# Side chain by side chain: a minibinder for a SnoaL-like protein

The target is a SnoaL-like domain-containing protein from Actinomycetes.

Target sequence: MDISSSHRAIENLIAAYAVHVDSGDFGAVGALLADALFVGSGAPVRGREAVEAMFQDTLITYDDGTPRTKHVTTSTVIDIAADSTHATARSYFTVLQALPDLPLQPIAAGRYQDRFEYRGQRWHFTERHVHVDLVGNMTHHLRN

Starting binder sequence: SSRRSASFGAFLAGMVLDALERQLLARHGPEARAEISRLIAELKELAKADPADEAARKRFLEVLQRLYDNFHNR

Here is the predicted structure of the unmutated complex.
């Protein structure tokens, strides 16, 4: 795979995370990160079912099956290693939410630090580290 | 339920709580900071509870909402 196609593939992996979370498709998030270390606060999470369960146990989903959020990923910098089999990315994220009684507003913002490997002729996540820097009203997003 | 389940709750909630604490401590003076830190510590302990423990989850949300009402939304 050439370097331009590798950049596109990695961009698509990064975008898929946001689409799957915002769709409430936590099984798809688990599949996307199946071989990856998911890092935040405390012990990392690894494995398809563990990642899926973490989202299911933590995030509120509403009548339409979604968290009613939009993850907006911006300022993405991708670095493909000279060996063309490893890559890193850094990006910002903003999570927007709106509900019938909650006007559209940012509820969190932060950074992703990502690692990827090229295996079996496909790029895969090997790590996603989430850094939450700014917090708005998270009370409608964290499960009660 | 397992400690693995409690680790999942602490993982995501911990990221949010660390960020929230930093943000609130930057905006408030010494008297409020002590109460903010105490409430954050309580939330971190509640986040370790089994996800199936509905009482702990309900209390977590109540304390979090109070923290927002008293310190974040002002």
């Amino acid at each position: 795979m050439d370097i331009s196609s590798s950049h596109r593939a990695i961009e698509n992996l990064i975008a898929a995370y946001a689409v799957h979370v915002d769709s409430g498709d936590f099984g798809a998030v688990g599949a996307l990160l199946a071989d990856a270390l998911f890092v935040g606060s405390g012990a990392p999470v690894r494995g398809r079912e563990a990642v899926e369960a973490m989202f299911q146990d933590t995030l509120i989903t509403y009548d339409d099956g979604t968290p009613r959020t939009k993850h907006v990923t911006t300022s993405t910098v991708i670095d493909i290693a000279a060996d063309s089999t490893h890559a890193t990315a850094r990006s910002y994220f903003t999570v927007l939410q709106a509900l019938p009684d909650l006007p559209l507003q940012p509820i969190a913002a932060g950074r992703y630090q990502d690692r990827f490997e090229y295996r079996g002729q496909r790029w895969h996540f090997t790590e996603r580290h989430v850094h939450v820097d700014l917090v708005g009203n998270m009370t409608h997003h964290l499960r009660n | 339920s397992s400690r693995r389940s409690a680790s999942f709750g602490a993982f995501l909630a911990g990221m949010v709580l660390d960020a929230l604490e930093r943000q609130l401590l930057a905006r408030h003076g010494p008297e409020a900071r002590a109460e903010i830190s105490r409430l954050i510590a309580e939330l971190k302990e509640l986040a370790k509870a089994d996800p199936a423990d509905e009482a702990a989850r309900k209390r977590f949300l109540e304390v979090l909402q109070r923290l927002y009402d008293n310190f974040h939304n002002r």

Every structure and outcome here is a prediction, with no experimental measurement behind it.

## Arg22 to Trp and Leu64 to Val

Is changing the binder's Arg22 to Trp and Leu64 to Val harmful or helpful? Harmful, the prediction says. Arg22, in helix 1, starts out hydrogen-bonded to the backbone of target Val132, while Leu64, in helix 3, rests on target Thr139. The mutant cannot be placed reliably on the target, and neither mutation can be singled out.

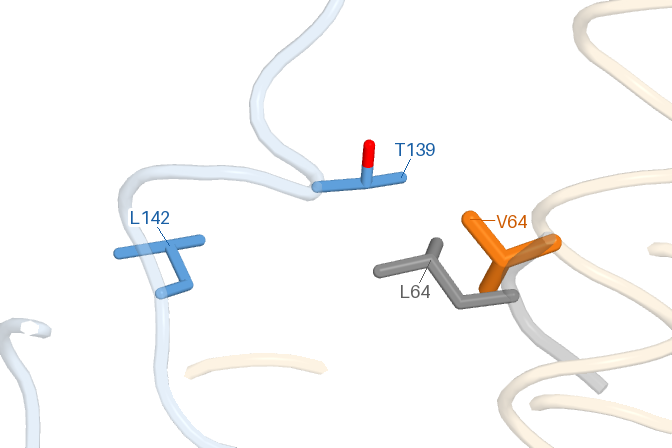
Leu64 to Val near target Thr139 and Leu142, with the old side chain gray, the new one orange and target residues blue. Throughout, dashed lines are the polar contacts of just the one model drawn; a bond that most other predictions lack is treated as absent in the text.

## Ala10 to Leu

Would the Ala10 to Leu mutant bind more weakly than the starting design, or more strongly? More weakly, by prediction. Ala10, in helix 1, has no consistent target contact, and the mutant yields no trustworthy complex, so contacts do not explain the result.

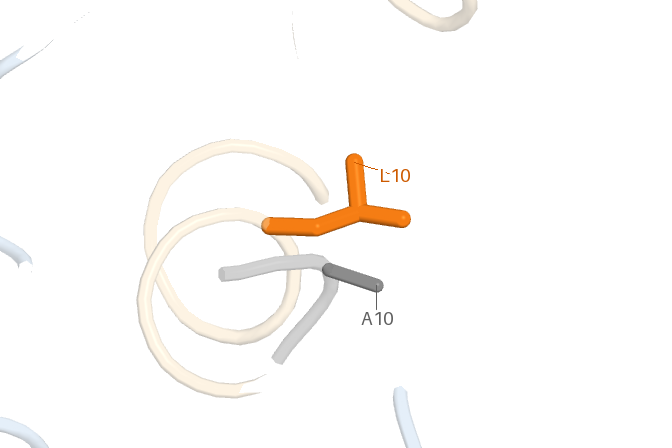
Ala10 to Leu, with no target residue close enough to draw.

## Met15 to Trp

How does Met15 to Trp change affinity? It is predicted to lower it. Met15, in helix 1, lies against target Gly40, Ser41 and Val130. A rigid ring may be harder to fit than flexible methionine in this particular design, though the mutant's binding position is uncertain.

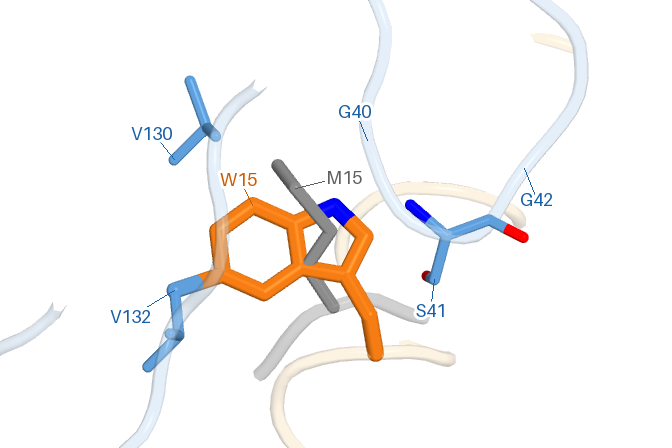
Met15 to Trp near target Gly40, Ser41, Val130 and Val132.

## Gln23 to Tyr

Does Gln23 to Tyr hurt or help? It hurts predicted binding. Gln23, in helix 1, touches target Val135 and hydrogen-bonds to its backbone. No dependable complex emerges for the mutant, but tyrosine plausibly cannot reproduce the amide's bonding geometry.

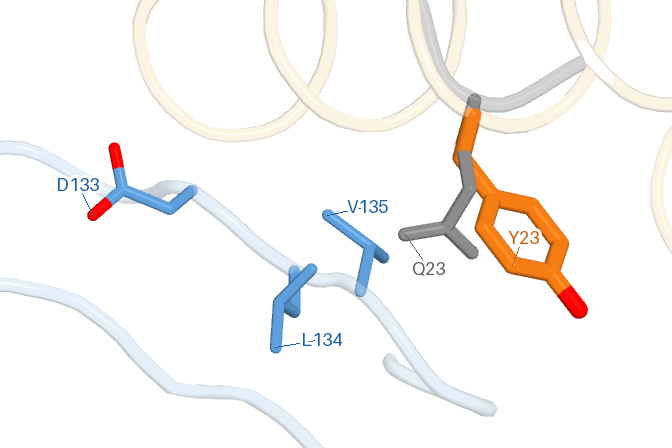
Gln23 to Tyr beside target Asp133, Leu134 and Val135.

## Leu20 to Phe and Tyr68 to Met

Would binding be weaker or stronger with Leu20 to Phe and Tyr68 to Met? Weaker, as computed, so the starting design remains the best so far. Leu20, in helix 1, meets target Val135. Tyr68, in helix 3, lies along a target loop and hydrogen-bonds to its backbone at Gly136 and Met138. Losing that hydroxyl may matter, but the mutations come together and the mutant's placement is unclear.

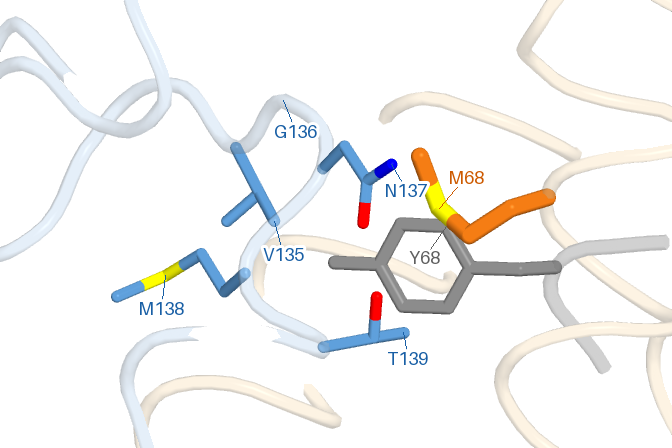
Tyr68 to Met alongside target Val135 through Thr139.

## Phe8 to Asp, Val16 to Tyr and Asp69 to Glu

What do Phe8 to Asp, Val16 to Tyr and Asp69 to Glu do to affinity? They raise predicted affinity, and all three are carried forward.

In helix 1, Val16 contacts target Val135, Met138 and Leu142. Tyr16 gives up Val135 but reaches target Ala108 and Val132, suggesting that its ring fills this hydrophobic patch better. In the same helix, Phe8 covers target Val45, Ala50 and Met54, whereas Asp8 only grazes Val45 and Met54. Position 69, in helix 3, has no lasting contact either way, and binder His72 loses its hydrogen bond to target Val135 and its packing against Gly136. Tyr16 is the likeliest contributor, though it is not tested alone.

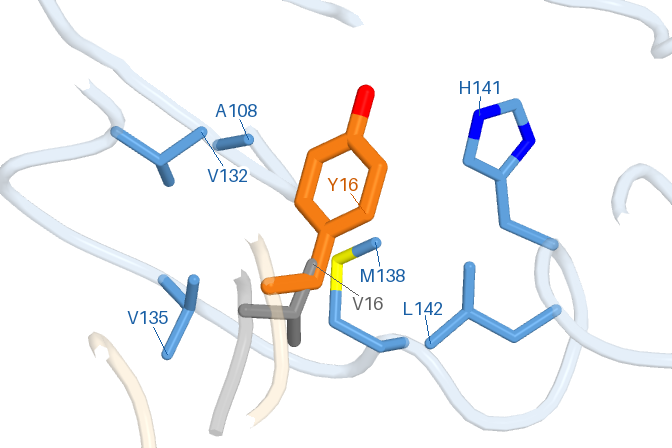
Val16 to Tyr among target Ala108, Val132, Met138 and Leu142.

## Asp8 to Pro and Leu61 to Arg

Are Asp8 to Pro and Leu61 to Arg harmful or helpful? Helpful, in the prediction, and both are kept. Pro8 settles against target Met54, which aspartate only skims, so removing a charge beside this nonpolar surface may help. Position 61, in helix 3, trades a faint contact with target Thr139 for one with Arg143. Binder Arg57 stops touching that target arginine.

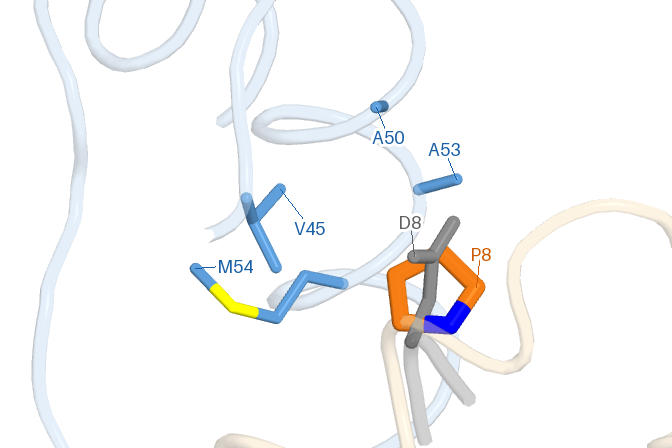
Asp8 to Pro near target Val45, Ala50, Ala53 and Met54.

## Tyr16 to Gln and Leu46 to Arg

Would a mutant with Tyr16 to Gln and Leu46 to Arg bind more weakly than the best design so far, or more strongly? Far more weakly, by prediction, and with no reliable placement. Smaller, polar glutamine is probably a poor substitute for the ring against target Ala108, Val132, Met138 and Leu142. Leu46, in helix 2, has no regular target contact, but a charge there could disturb the binder's fold.

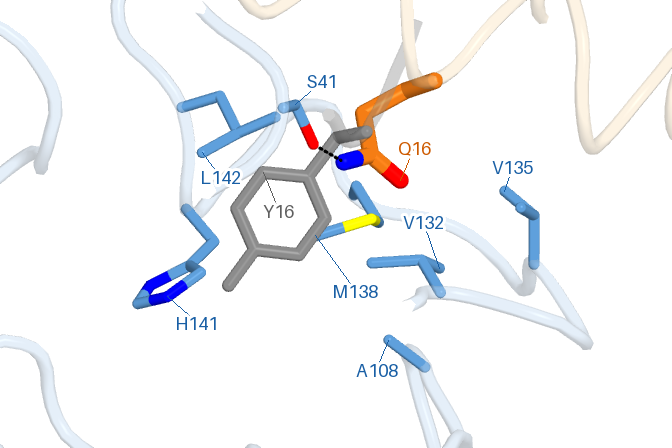
Tyr16 to Gln among target Ala108, Val132, Met138 and Leu142.

## Phe60 to Glu, Gln65 to Glu and His72 to Leu

How do Phe60 to Glu, Gln65 to Glu and His72 to Leu change affinity? Computed affinity falls sharply. All three sit in helix 3, where Phe60 leans on target Leu142, Gln65 brushes target Thr139, and His72 grazes target Val135 and Gly136. Replacing a hydrophobic contact with a charge is a reasonable suspect, though there is no credible mutant complex to inspect.

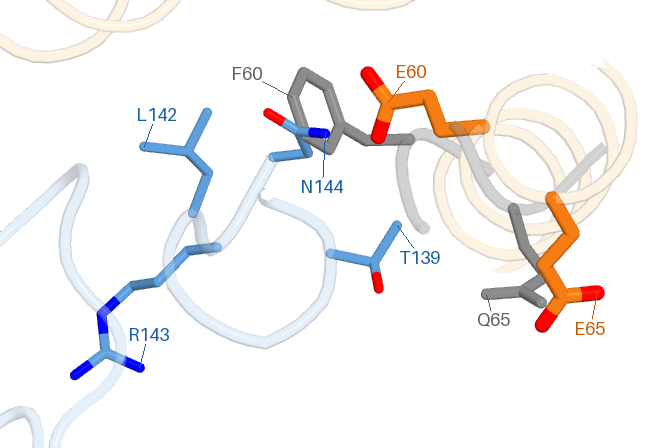
Phe60 to Glu and Gln65 to Glu near target Thr139, Leu142, Arg143 and Asn144.

## Phe11 to Val

Is Phe11 to Val harmful or helpful? Helpful for predicted binding, and it joins the best design so far. Val11, in helix 1, keeps contact with target Phe38, Gly40, Val45 and Met54, drops Val39, and gains a backbone-to-backbone hydrogen bond with target Ser41. Binder Leu12 and Met15 now reach target Phe38, and binder Pro8 reaches target Val45. The smaller side chain seems to let the helix sit more snugly.

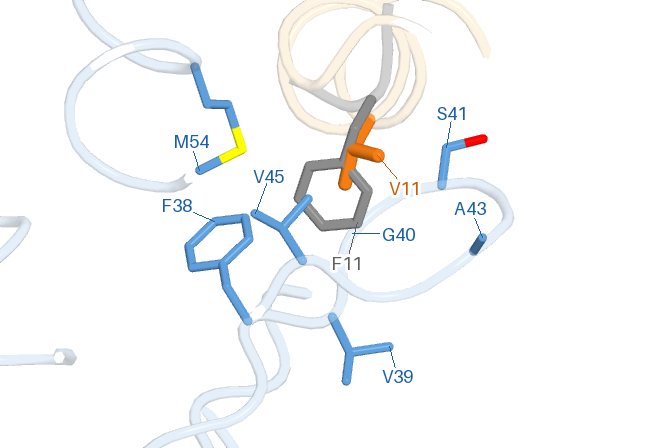
Phe11 to Val among target Phe38, Gly40, Ser41, Val45 and Met54.

## Arg22 to Met

Would Arg22 to Met weaken binding or strengthen it? Probably neither: the predictions are roughly equal, and arginine stays. Methionine loses the hydrogen bond to the backbone of target Val132 and makes no stable contact in its place, which suggests that this bond contributes little.

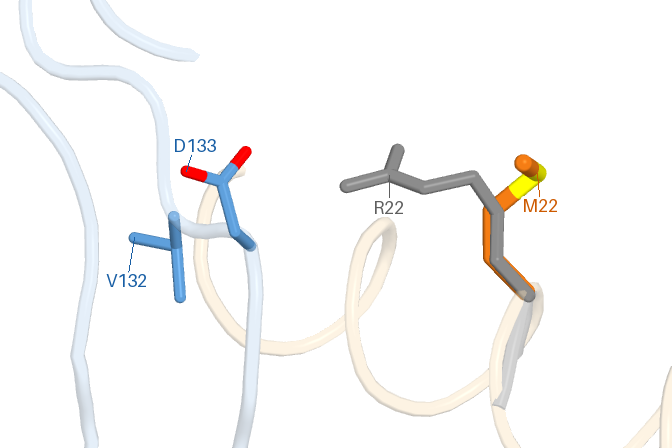
Arg22 to Met beside target Val132 and Asp133.

## Pro8 to Leu

How does Pro8 to Leu affect affinity? Predicted affinity is about unchanged, so proline remains. Leucine keeps target Val45 and Met54 and adds Ala50. Meanwhile, binder Gly9 loses its backbone hydrogen bond to target Thr58, and binder Met15 leaves target Phe38. The gain and losses may cancel.

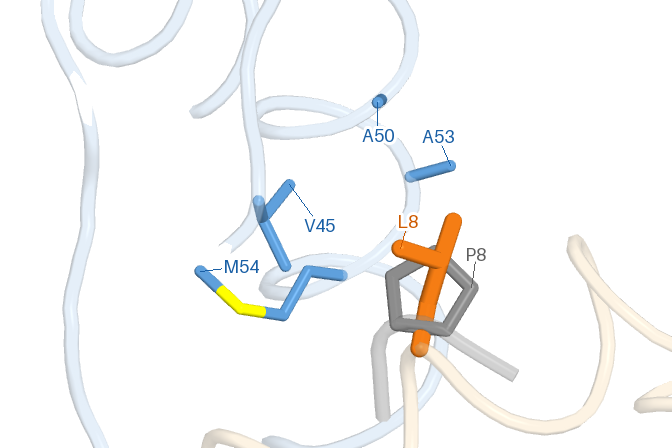
Pro8 to Leu near target Val45, Ala50, Ala53 and Met54.

## Phe60 to Val

Does Phe60 to Val hurt or help? It hurts modelled binding. Phenylalanine lies against target Leu142 and Arg143, whereas valine meets target Asn144, as binder Arg61 now does too. Touching a polar residue at the chain's end apparently cannot replace a ring resting on leucine.

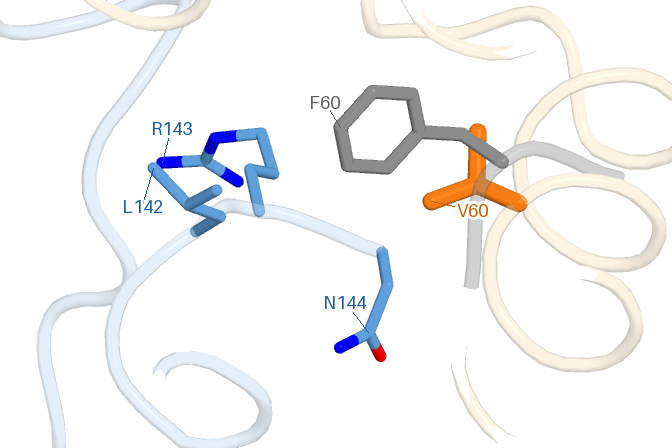
Phe60 to Val beside target Leu142, Arg143 and Asn144.

## Met15 to Ile, Pro51 to Ala and Leu64 to Arg

Would binding be weaker or stronger with Met15 to Ile, Pro51 to Ala and Leu64 to Arg? Much weaker, the prediction says. Ile15 keeps methionine's partners, and Ala51, in a binder loop, still touches target Asp57. Arg64 retains target Thr139 and adds a hydrogen bond to the backbone of target Leu142. Binder Leu12 loses target Phe38, but the contacts hardly explain so large a drop.

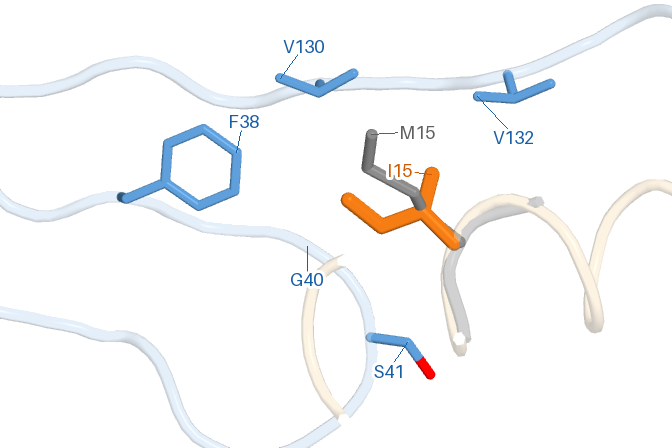
Met15 to Ile among target Phe38, Gly40, Val130 and Val132.

## Asp18 to Thr, Arg61 to Tyr and Tyr68 to Gly

What do Asp18 to Thr, Arg61 to Tyr and Tyr68 to Gly do to affinity? They are expected to lower it. Position 18, in helix 1, loses its hydrogen bond to target Ser41, and position 61 shifts its glancing contact from target Arg143 to Thr139. Gly68 gives up all of tyrosine's packing and hydrogen bonds along target Gly136 through Thr139, and may also loosen helix 3. A new bond from binder Arg22 to the backbone of target Asp133 does not appear to compensate.

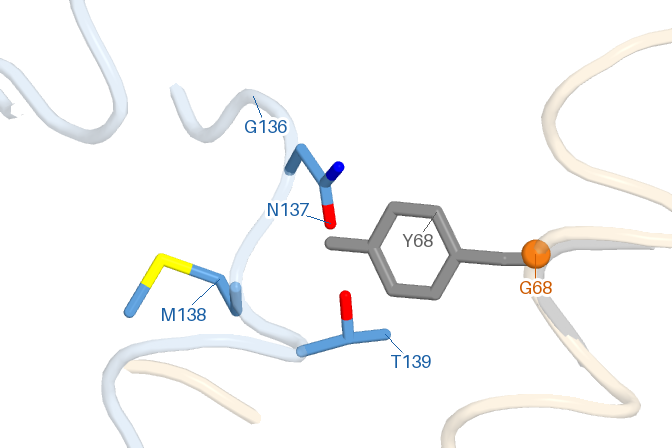
Tyr68 to Gly alongside target Gly136 through Thr139.

## Val11 to Met and Tyr68 to Lys

Are Val11 to Met and Tyr68 to Lys harmful or helpful? Very harmful, as computed. Met11 contacts the same residues that Phe11 does and likewise lacks the backbone bond to target Ser41. Binder Leu12 and Met15 lose target Phe38, although Met15 gains target Ser41. Lys68 still touches target Asn137 and Thr139 but lacks tyrosine's hydrogen bonds. Both mutations may contribute.

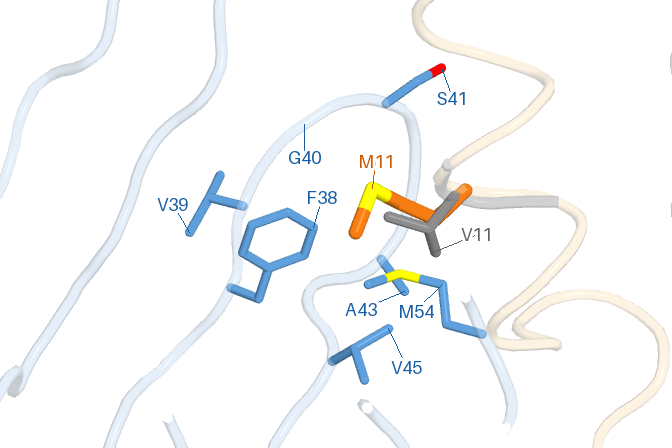
Val11 to Met among target Phe38, Gly40, Ser41, Val45 and Met54.

## Met15 to Trp, Ala49 to Glu and Pro51 to Arg

Would Met15 to Trp, Ala49 to Glu and Pro51 to Arg weaken binding or strengthen it? Probably neither: predicted binding is similar, and none is kept.

Trp15 gains target Val39 and Met54 but loses Val132. In the binder's loop, the previously unengaged position 49 brushes target Arg143. Arg51 keeps proline's contact with target Asp57, adding a salt bridge to it and a hydrogen bond to the backbone of target Gln56. Among other shifts, binder Val11 loses target Phe38 and Gly40. Since Trp15 alone lowers predicted binding in the starting design, either the loop offsets its cost or the changed background accommodates it.

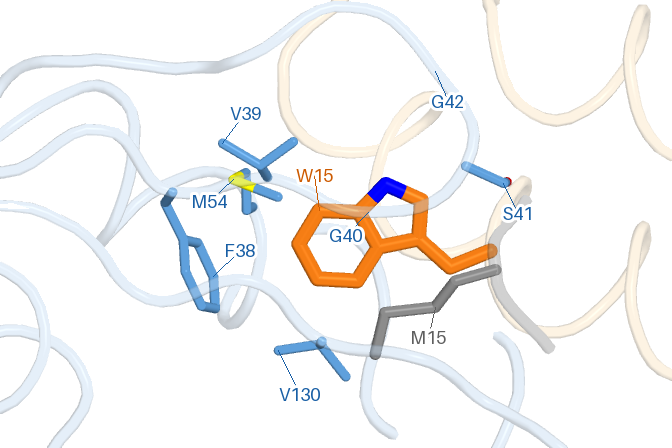
Met15 to Trp among target Phe38, Val39, Gly40, Met54 and Val130.

## What this target wants from a binder

The best design overall combines Phe8 to Pro, Phe11 to Val, Val16 to Tyr, Leu61 to Arg and Asp69 to Glu. It is predicted to bind far better than the starting design, with a confidently modelled interface.

Final binder sequence: SSRRSASPGAVLAGMYLDALERQLLARHGPEARAEISRLIAELKELAKADPADEAARKRFREVLQRLYENFHNR

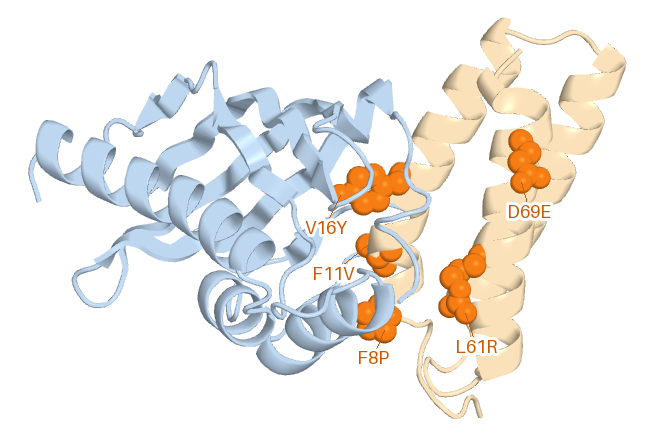
The final complex, with the target pale blue, the binder pale orange and side chains that differ from the start as orange spheres.

In binder helix 1, the predictions favor a close-fitting, largely hydrophobic face. Compact valine suits position 11, where it seems to let the backbone bond to target Ser41 and lets binder Leu12 and Met15 reach target Phe38. Tyrosine at 16 spans the patch around target Val132 and Leu142, although its support comes from combined mutations. Position 8 accepts proline or leucine, and 23 prefers hydrogen-bonding glutamine to tyrosine. The bond from binder Arg22 looks dispensable.

In helix 3, they favor aromatic side chains along the target's terminal loop: Phe60 against target Leu142, and Tyr68 bonded to the backbone of target Gly136 and Met138. Between them, binder Leu64 rests on target Thr139.

The predictions argue against bulk at binder position 11, leucine at 10, and a small or charged residue at 60. Every mutant that replaces Tyr16, Leu64 or Tyr68 also fares worse, though always alongside other mutations, so those side chains are safer left in place.